Scientist: The target is a DUF1508 domain-containing protein: MGLFIITKRTNGDYQFNLKAANGQIILTSEGYSTKNSCHRGIQSVIENSQIDSQFDRKTSTNGFYYFILKARNGEIIGVSQMYASEAGRENGIYSVKINAIQSQIADKS

The starting nanobody, numbered sequentially along its chain, is: QLQLVESGGGLVQAGGSMRLSCAASRNFLLIEMGWHRQAPGKQRELVAKIFSVPITYADSVKGRFTISRDNTKNTVYLQMNSLKVEDTAVYYCAAALVGELDLYWGQGTQVTVSS

A model of the two together, with the target as the first chain:
């Protein structure tokens, strides 16, 4: 079971992180100006994580692998950690898919 | 450790222009970069931030300031036009790192707009 953790940044923005059942942070959001928009971002992750084409596979300039998750309008709703391999990145995508749909929200803001 | 290095601040006359730069350490994956400012006696406030799209501006700077980002250099820029005395502040670069809970901050650069 996954966990969306909402925290408040020092600038007043709200951010969520999706944690997998093993405690690893697997997706990090942008800053949201309101808690309501942060919750809508979480709902957007739950919905879009079930659509494979919404995952965009990336390689960093120093050769690590990561992915971004996009909403239907093309906006980025989450960025993964960096992975040492393509296989690790694929496991990360799978982890987001299974943890997002059976998740709880912890508001730590 | 992530480092943010600001440059470009200084003294400028009202109506003038100035460009700030902030370079982040190149081996970090940044999800968001932006600029905040703190005028004397005021709290630090958002000026502009850039994710991928959309860009967010404070109402007080819309149409005068432009934020842009070069992801290949992990660098964010703030072009400030039509400067006003009320724009005088210390300007801070901020960045969000994947997997972290809060923003990282630069040391700040002073912008002073004289009348």
């Amino acid at each position: 079971m996954g966990l969306f953790i909402i925290t408040k940044r020092t600038n007043g923005d709200y951010q969520f992180n999706l944690k997998a059942a093993n405690g690893q942070i697997i997706l990090t959001s942008e800053g949201y100006s309101t808690k309501n928009s942060c919750h809508r971002g979480i709902q957007s992750v739950i919905e879009n994580s079930q659509i494979d084409s919404q995952f965009d596979r990336k390689t960093s300039t120093n050769g690590f692998y990561y992915f971004i998750l996009k909403a239907r309008n093309g906006e980025i709703i989450g960025v993964s950690q960096m992975y040492a391999s393509e296989a690790g990145r694929e496991n990360g995508i799978y982890s987001v898919k299974i943890n997002a749909i059976q998740s709880q929200i912890a508001d730590k803001s | 450790q992530l480092q943010l290095v600001e440059s470009g601040g200084g003294l400028v006359q009202a109506g003038g222009s100035m460009r700030l730069s902030c370079a982040a350490s190149r081996n970090f994956l940044l999800i968001e970069m932006g600029w905040h400012r703190q005028a004397p006696g005021k709290q630090r406030e958002l000026v502009a931030k850039i994710f991928s799209v959309p860009i967010t501006y404070a109402d007080s700077v819309k149409g005068r300031f432009t934020i842009s980002r070069d992801n290949t250099k992990n660098t964010v820029y703030l072009q400030m036009n039509s400067l006003k005395v009320e724009d005088t502040a210390v300007y801070y670069c901020a960045a969000a790192l994947v997997g972290e809970l809060d923003l990282y901050w630069g040391q700040g650069t002073q912008v002073t707009v004289s009348s």

Colleague: Nothing here comes from an assay; the structures and all effects on binding are computed predictions.

Scientist: In the binder's CDR3, L101 rests against target T7. Is the effect of L101S on affinity positive, negative, or null?

Colleague: Strongly negative, the model predicts. The mutant has no reliable pose, so the cause is uncertain, though lost packing may matter in this particular background.

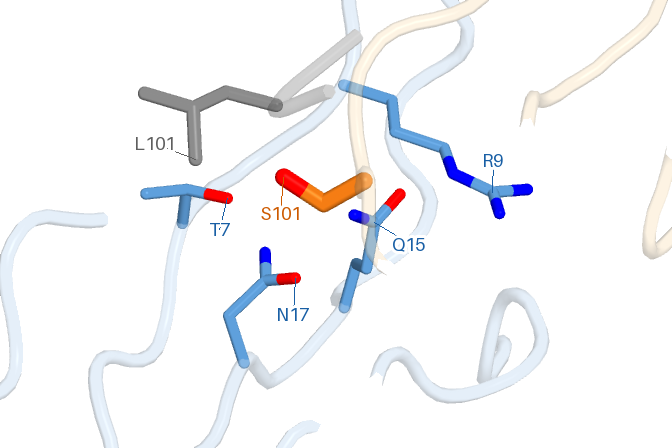
L101S overlaid on the earlier pose, with the old side chain gray, the new one orange, and target T7, R9, Q15 and N17 blue. Throughout, dashed lines are the polar contacts of just the one model drawn; the text follows the consensus of the predictions, so the two can differ.

Scientist: Nearby, binder L103 lies against target R9 and N11. How would you characterise L103H?

Colleague: Very unfavourable: predicted binding suffers badly. No trustworthy complex emerges, but a polar ring may be a poor substitute for leucine's aliphatic surface.

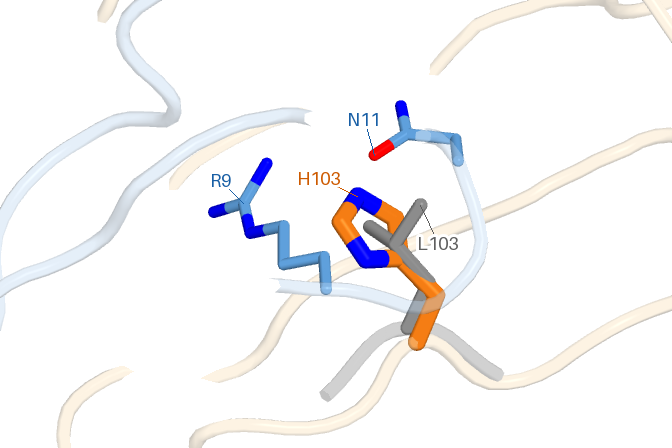
L103H overlaid on the earlier pose, beside target R9 and N11.

Scientist: Take G99A, D102P and L103F together. In CDR3, G99 makes a backbone hydrogen bond to target T28, D102 touches target R9 and T10, and L103 meets R9 and N11. Which way does binding move?

Colleague: Downward, in the prediction. The binder cannot be placed with confidence, and no single mutation can take the blame.

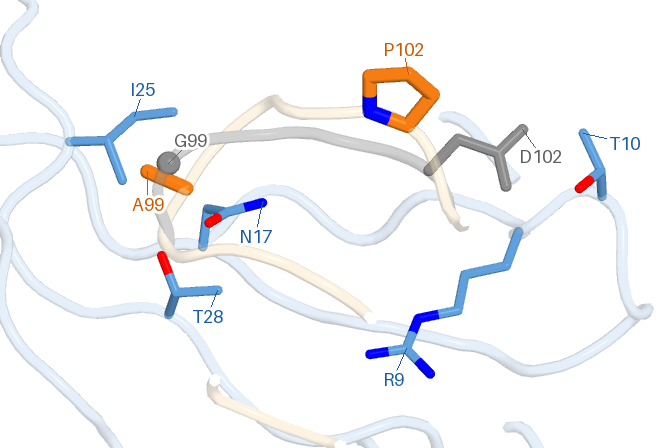
G99A and D102P, with target R9, T10 and T28.

Scientist: S52 in CDR2 touches target I76, while L97 in CDR3 grazes target T28. Would S52T and L97I, plus L103V beside R9 and N11, tighten or loosen the grip?

Colleague: Loosen it, the model suggests. The pose is uncertain. All three introduce branching next to the backbone, which might fit poorly, but their effects aren't separated.

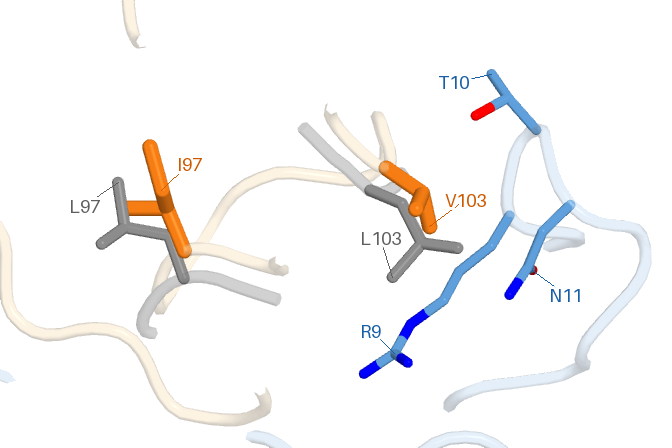
L103V and L97I, with target R9, T10 and N11.

Scientist: Binder E100, in CDR3, hydrogen-bonds through its backbone to target Q15. Should E100D be avoided?

Colleague: Not necessarily; it's predicted to be about neutral. The bond persists, probably because it doesn't depend on side-chain length, and binder F51 gains contact with target S29. The mutation isn't carried forward.

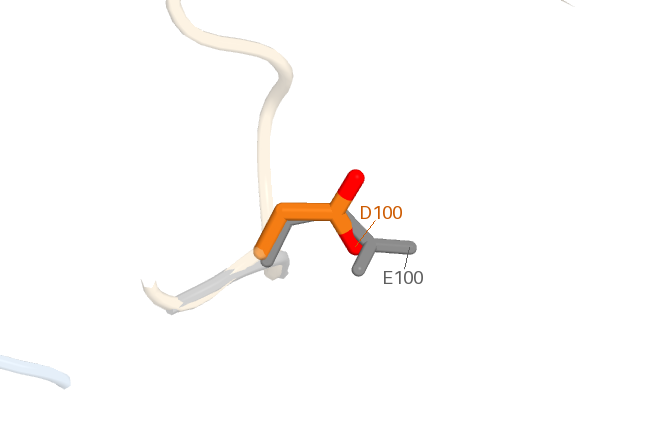
E100D, with no target residue close enough to be drawn.

Scientist: K49 in CDR2 forms a salt bridge with target D13 and a hydrogen bond to the backbone of target G31. Is K49N positive, negative, or null?

Colleague: Negative, with a large computed loss and no dependable pose. Asparagine is neutral and shorter, so it presumably gives up both charge pairing and reach.

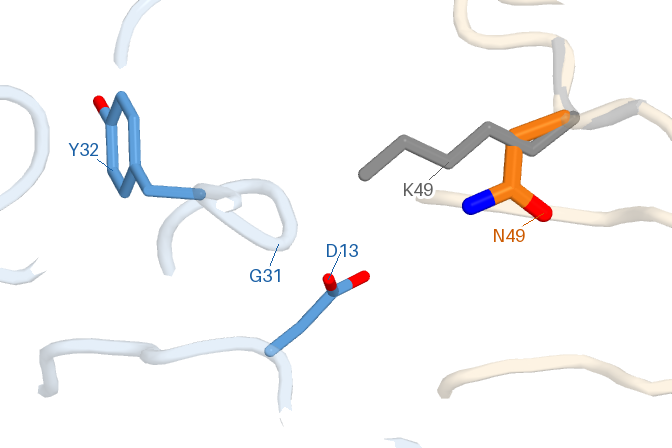
K49N overlaid on the earlier pose, near target D13, G31 and Y32.

Scientist: Back at binder L103, against target R9 and N11, characterise the effect of L103E.

Colleague: Unfavourable: modelled binding suffers. The new contacts are unresolved, but any attraction to R9 apparently fails to replace leucine's packing.

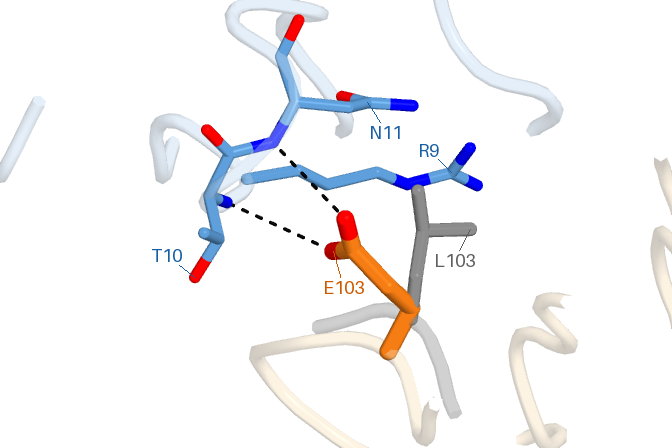
L103E, with target R9, T10 and N11.

Scientist: In CDR1, N27 skims target N62, and I31 sits against target T28 and V79. Which direction does binding take with N27M and I31R, plus D102E beside target R9 and T10?

Colleague: Steeply downward, by prediction, with no reliable placement. Arginine may be too bulky near V79, though the other mutations could also be responsible.

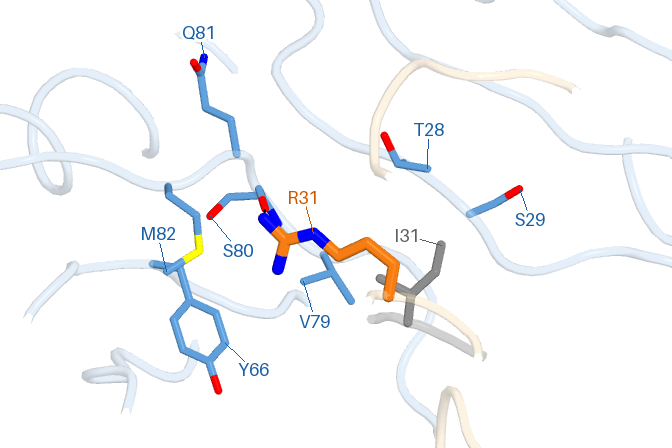
I31R, with target residues including T28, Y66 and V79.

Scientist: Binder D102 touches target R9 and T10 and hydrogen-bonds to T10's backbone. Would D102P alone tighten or loosen the grip?

Colleague: It's expected to loosen it greatly. There is no clear pose to inspect, but proline lacks aspartate's hydrogen-bonding groups and may distort the loop.

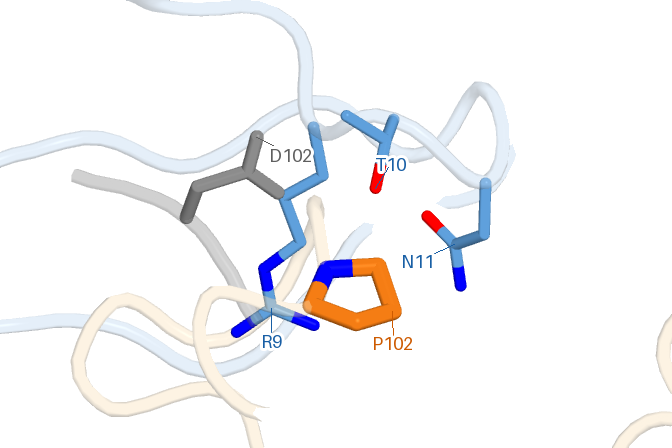
D102P overlaid on the earlier pose, near target R9, T10 and N11.

Scientist: Should L103D, replacing the binder leucine against target R9 and N11, be avoided?

Colleague: Yes, predicted binding drops sharply, and the pose is again uncertain. Alongside histidine and glutamate, this suggests the site prefers a nonpolar side chain. The starting sequence remains the best design so far.

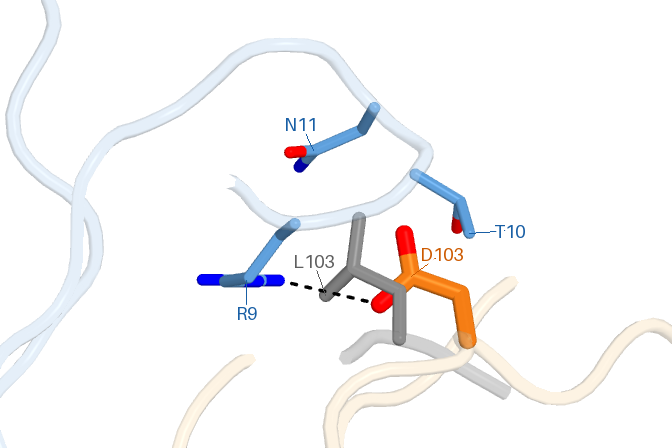
L103D, with target R9, T10 and N11.

Scientist: P54 in CDR2 has no consistent contact with the target. Is P54N positive, negative, or null for affinity?

Colleague: Positive in the model, so it is carried forward. N54 hydrogen-bonds to target E30 and the backbone of I76, and touches E75. Binder F51 gains target S29 and V79, while L101 loses its packing against T7. The benefit may come from the new bonds or from freeing the loop of proline's constraint.

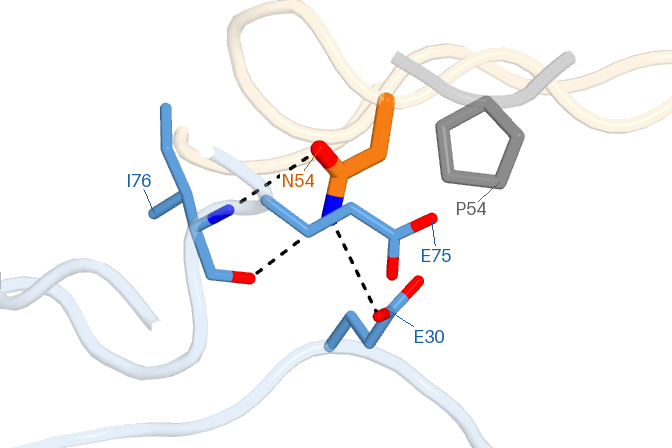
P54N, with target E30, E75 and I76.

Scientist: On that design, binder V53 leans on target I76. How would you characterise V53E?

Colleague: Favourable: predicted binding improves. E53 keeps the I76 contact and adds a salt bridge to target K58, the likely source of the gain. Binder K49 also switches its salt bridge from target D13 to E30 and no longer sits near the like charge of R9. The best design so far now carries P54N and V53E.

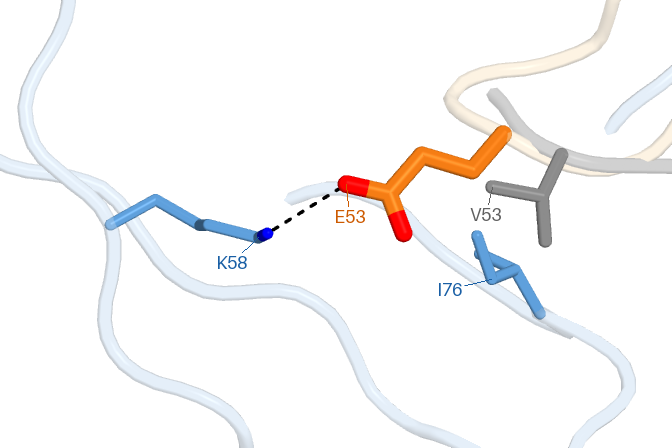
V53E, with target K58 and I76.

Scientist: In CDR3, G99 bonds to target T28, L101 now only brushes T7, R9, Q15 and N17, and D102 bonds to T10. Which way does binding go with G99S, L101T and D102P?

Colleague: Far downward, the model says, leaving no credible pose. D102P is a plausible cause given its earlier result alone, but this mutant doesn't isolate it.

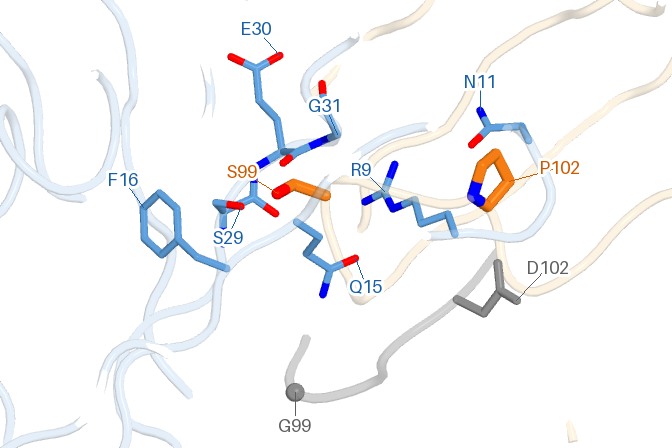
G99S and D102P overlaid on the earlier pose, with target residues including R9, N11 and Q15.

Scientist: With binder L101 making only those glancing contacts, would L101S tighten or loosen the current design's grip?

Colleague: Tighten it, by prediction, and it is kept. S101 sits against target T7 and forms a backbone hydrogen bond with it, while binder E100 gains one to target N17. A smaller side chain may let CDR3 settle against these strands. The same mutation fares very badly in the starting sequence, so its effect evidently depends on the CDR2 changes.

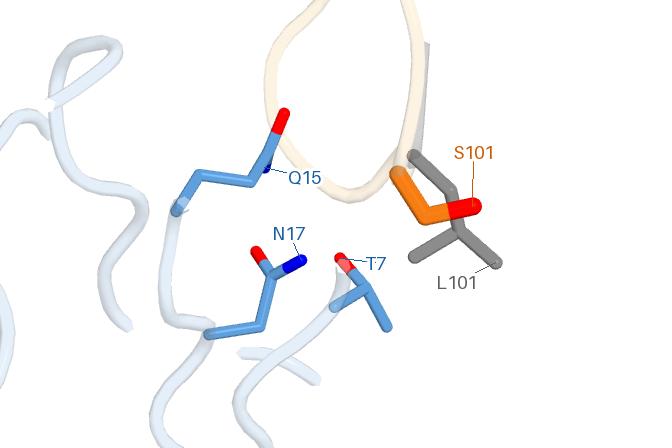
L101S, with target T7, Q15 and N17.

Scientist: Binder K49 engages target E30 and G31, S52 touches I76, and L103 meets R9 and N11. Should the combination K49R, S52D and L103F be avoided?

Colleague: Yes, computed binding drops a long way. R49 bridges to target D13 and E30, D52 bridges to K58, and F103 keeps leucine's partners. However, R49 lies near the positive target R9, and binder E32 loses its hydrogen bond to G31's backbone. Those costs may outweigh the added salt bridges, though the individual effects are unknown.

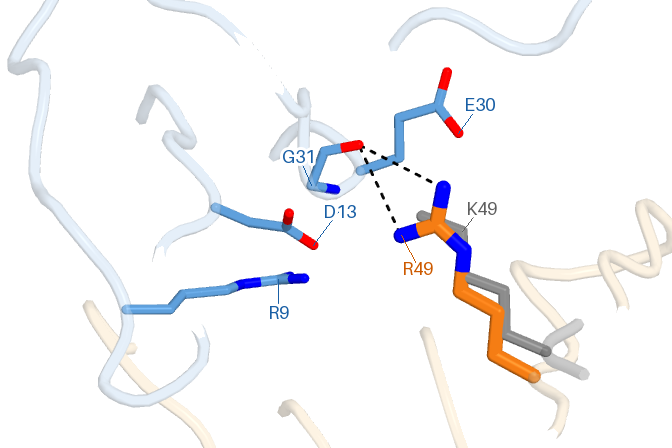
K49R, with target R9, D13, E30 and G31.

Scientist: In the best design so far, CDR1's L29 contacts target M82 and I31 contacts T28 and V79, while CDR2's N54 now just rests on I76. Are L29H, I31S and N54V together positive, negative, or null?

Colleague: Positive for predicted affinity, and all three are kept. H29 lies against target Y66, Q81 and M82 and hydrogen-bonds to the backbone of S80. S31 retains V79 and V54 retains I76, while binder V98 loses target Q81. Histidine's ability to both pack and bond may help, but it can't be credited alone. Asparagine is evidently not essential at binder position 54.

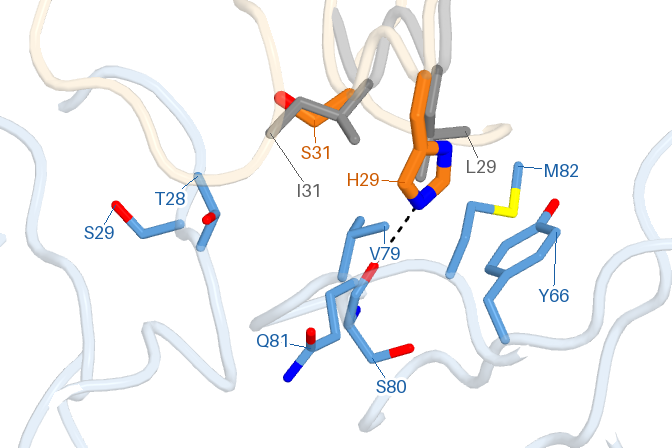
L29H and I31S, with target residues including Y66, V79, S80, Q81 and M82.

Scientist: Binder F51 spans target S29, E30, I76, G78 and V79. In CDR3, A96 grazes target R9 and S101 bonds to T7. Characterise F51L with A96S and S101A.

Colleague: Highly unfavourable in the prediction. L51 reaches only E30 and I76, S96 makes marginal contacts, and A101 preserves the T7 interactions. Binder S52 also loses I76, and D102 loses a hydrogen bond to T10. Removing the broad aromatic ring is a likely cause, although it isn't tested separately.

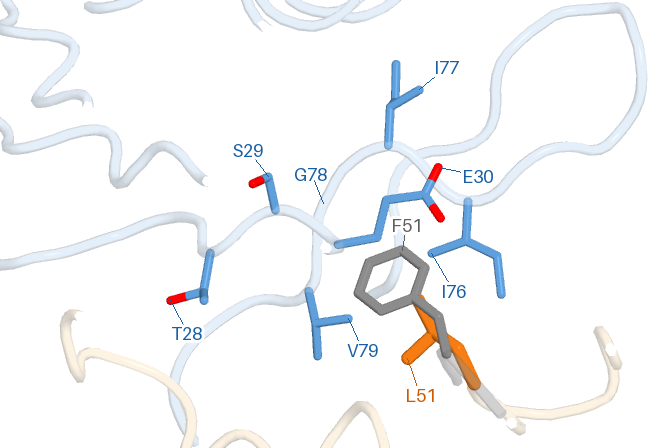
F51L, with target residues including S29, E30, I76, G78 and V79.

Scientist: Binder N27 lightly touches target T61 and N62, V98 rests on V79, and S101 bonds to T7. Which direction does binding take with N27S, V98T and S101R?

Colleague: Downward: modelled binding deteriorates. S27 still skims N62, T98 still meets V79, and R101 keeps the T7 interactions, so the contacts don't explain the loss.

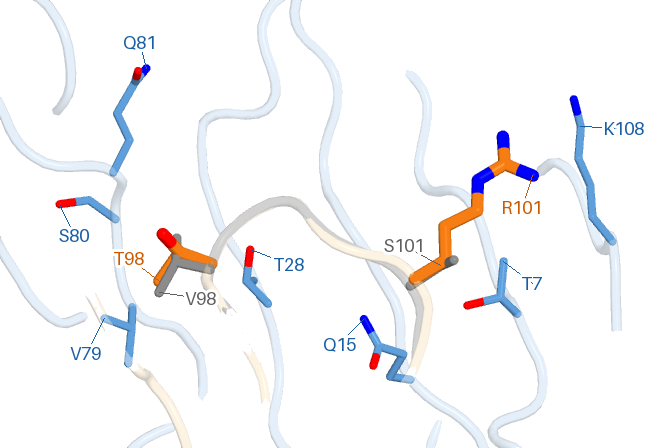
S101R and V98T, with target residues including T7, Q15 and V79.

Scientist: Which design ranks best overall?

Colleague: The one carrying L29H, I31S, V53E, P54V (by way of asparagine) and L101S. It is predicted to bind far better than the start, with a confidently modelled interface: QLQLVESGGGLVQAGGSMRLSCAASRNFHLSEMGWHRQAPGKQRELVAKIFSEVITYADSVKGRFTISRDNTKNTVYLQMNSLKVEDTAVYYCAAALVGESDLYWGQGTQVTVSS

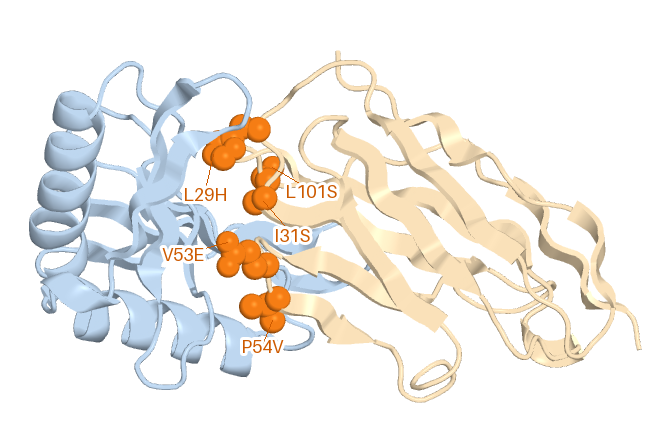
The whole final complex, with the target pale blue, the binder pale orange, and side chains that differ from the start as orange spheres.

Scientist: What does this target want from a binder?

Colleague: In CDR2, the predictions favour a broad aromatic at 51, covering target S29, E30, I76, G78 and V79. Around it they favour matched charges: lysine at 49 for target E30, glutamate at 53 for K58, and CDR1's unvaried E32 for R9. Position 54 accepts asparagine or valine against target I76. Histidine at 29 and serine at 31 suit the target's V79 to M82 stretch, though they are supported only as a set with V54.

In CDR3, they favour backbone hydrogen bonds from positions 99 to 101 to target T28, Q15, N17 and T7, with serine at 101 once the CDR2 changes are present. Aspartate at 102 and leucine at 103 cover target R9 to N11, helped by framework H36 and W105.

They argue against proline at 102, polar or acidic residues at 103, asparagine at 49 and, less directly, a smaller side chain at 51. Extra salt bridges don't guarantee better predicted binding, and each mutation needs judging in the design that will carry it.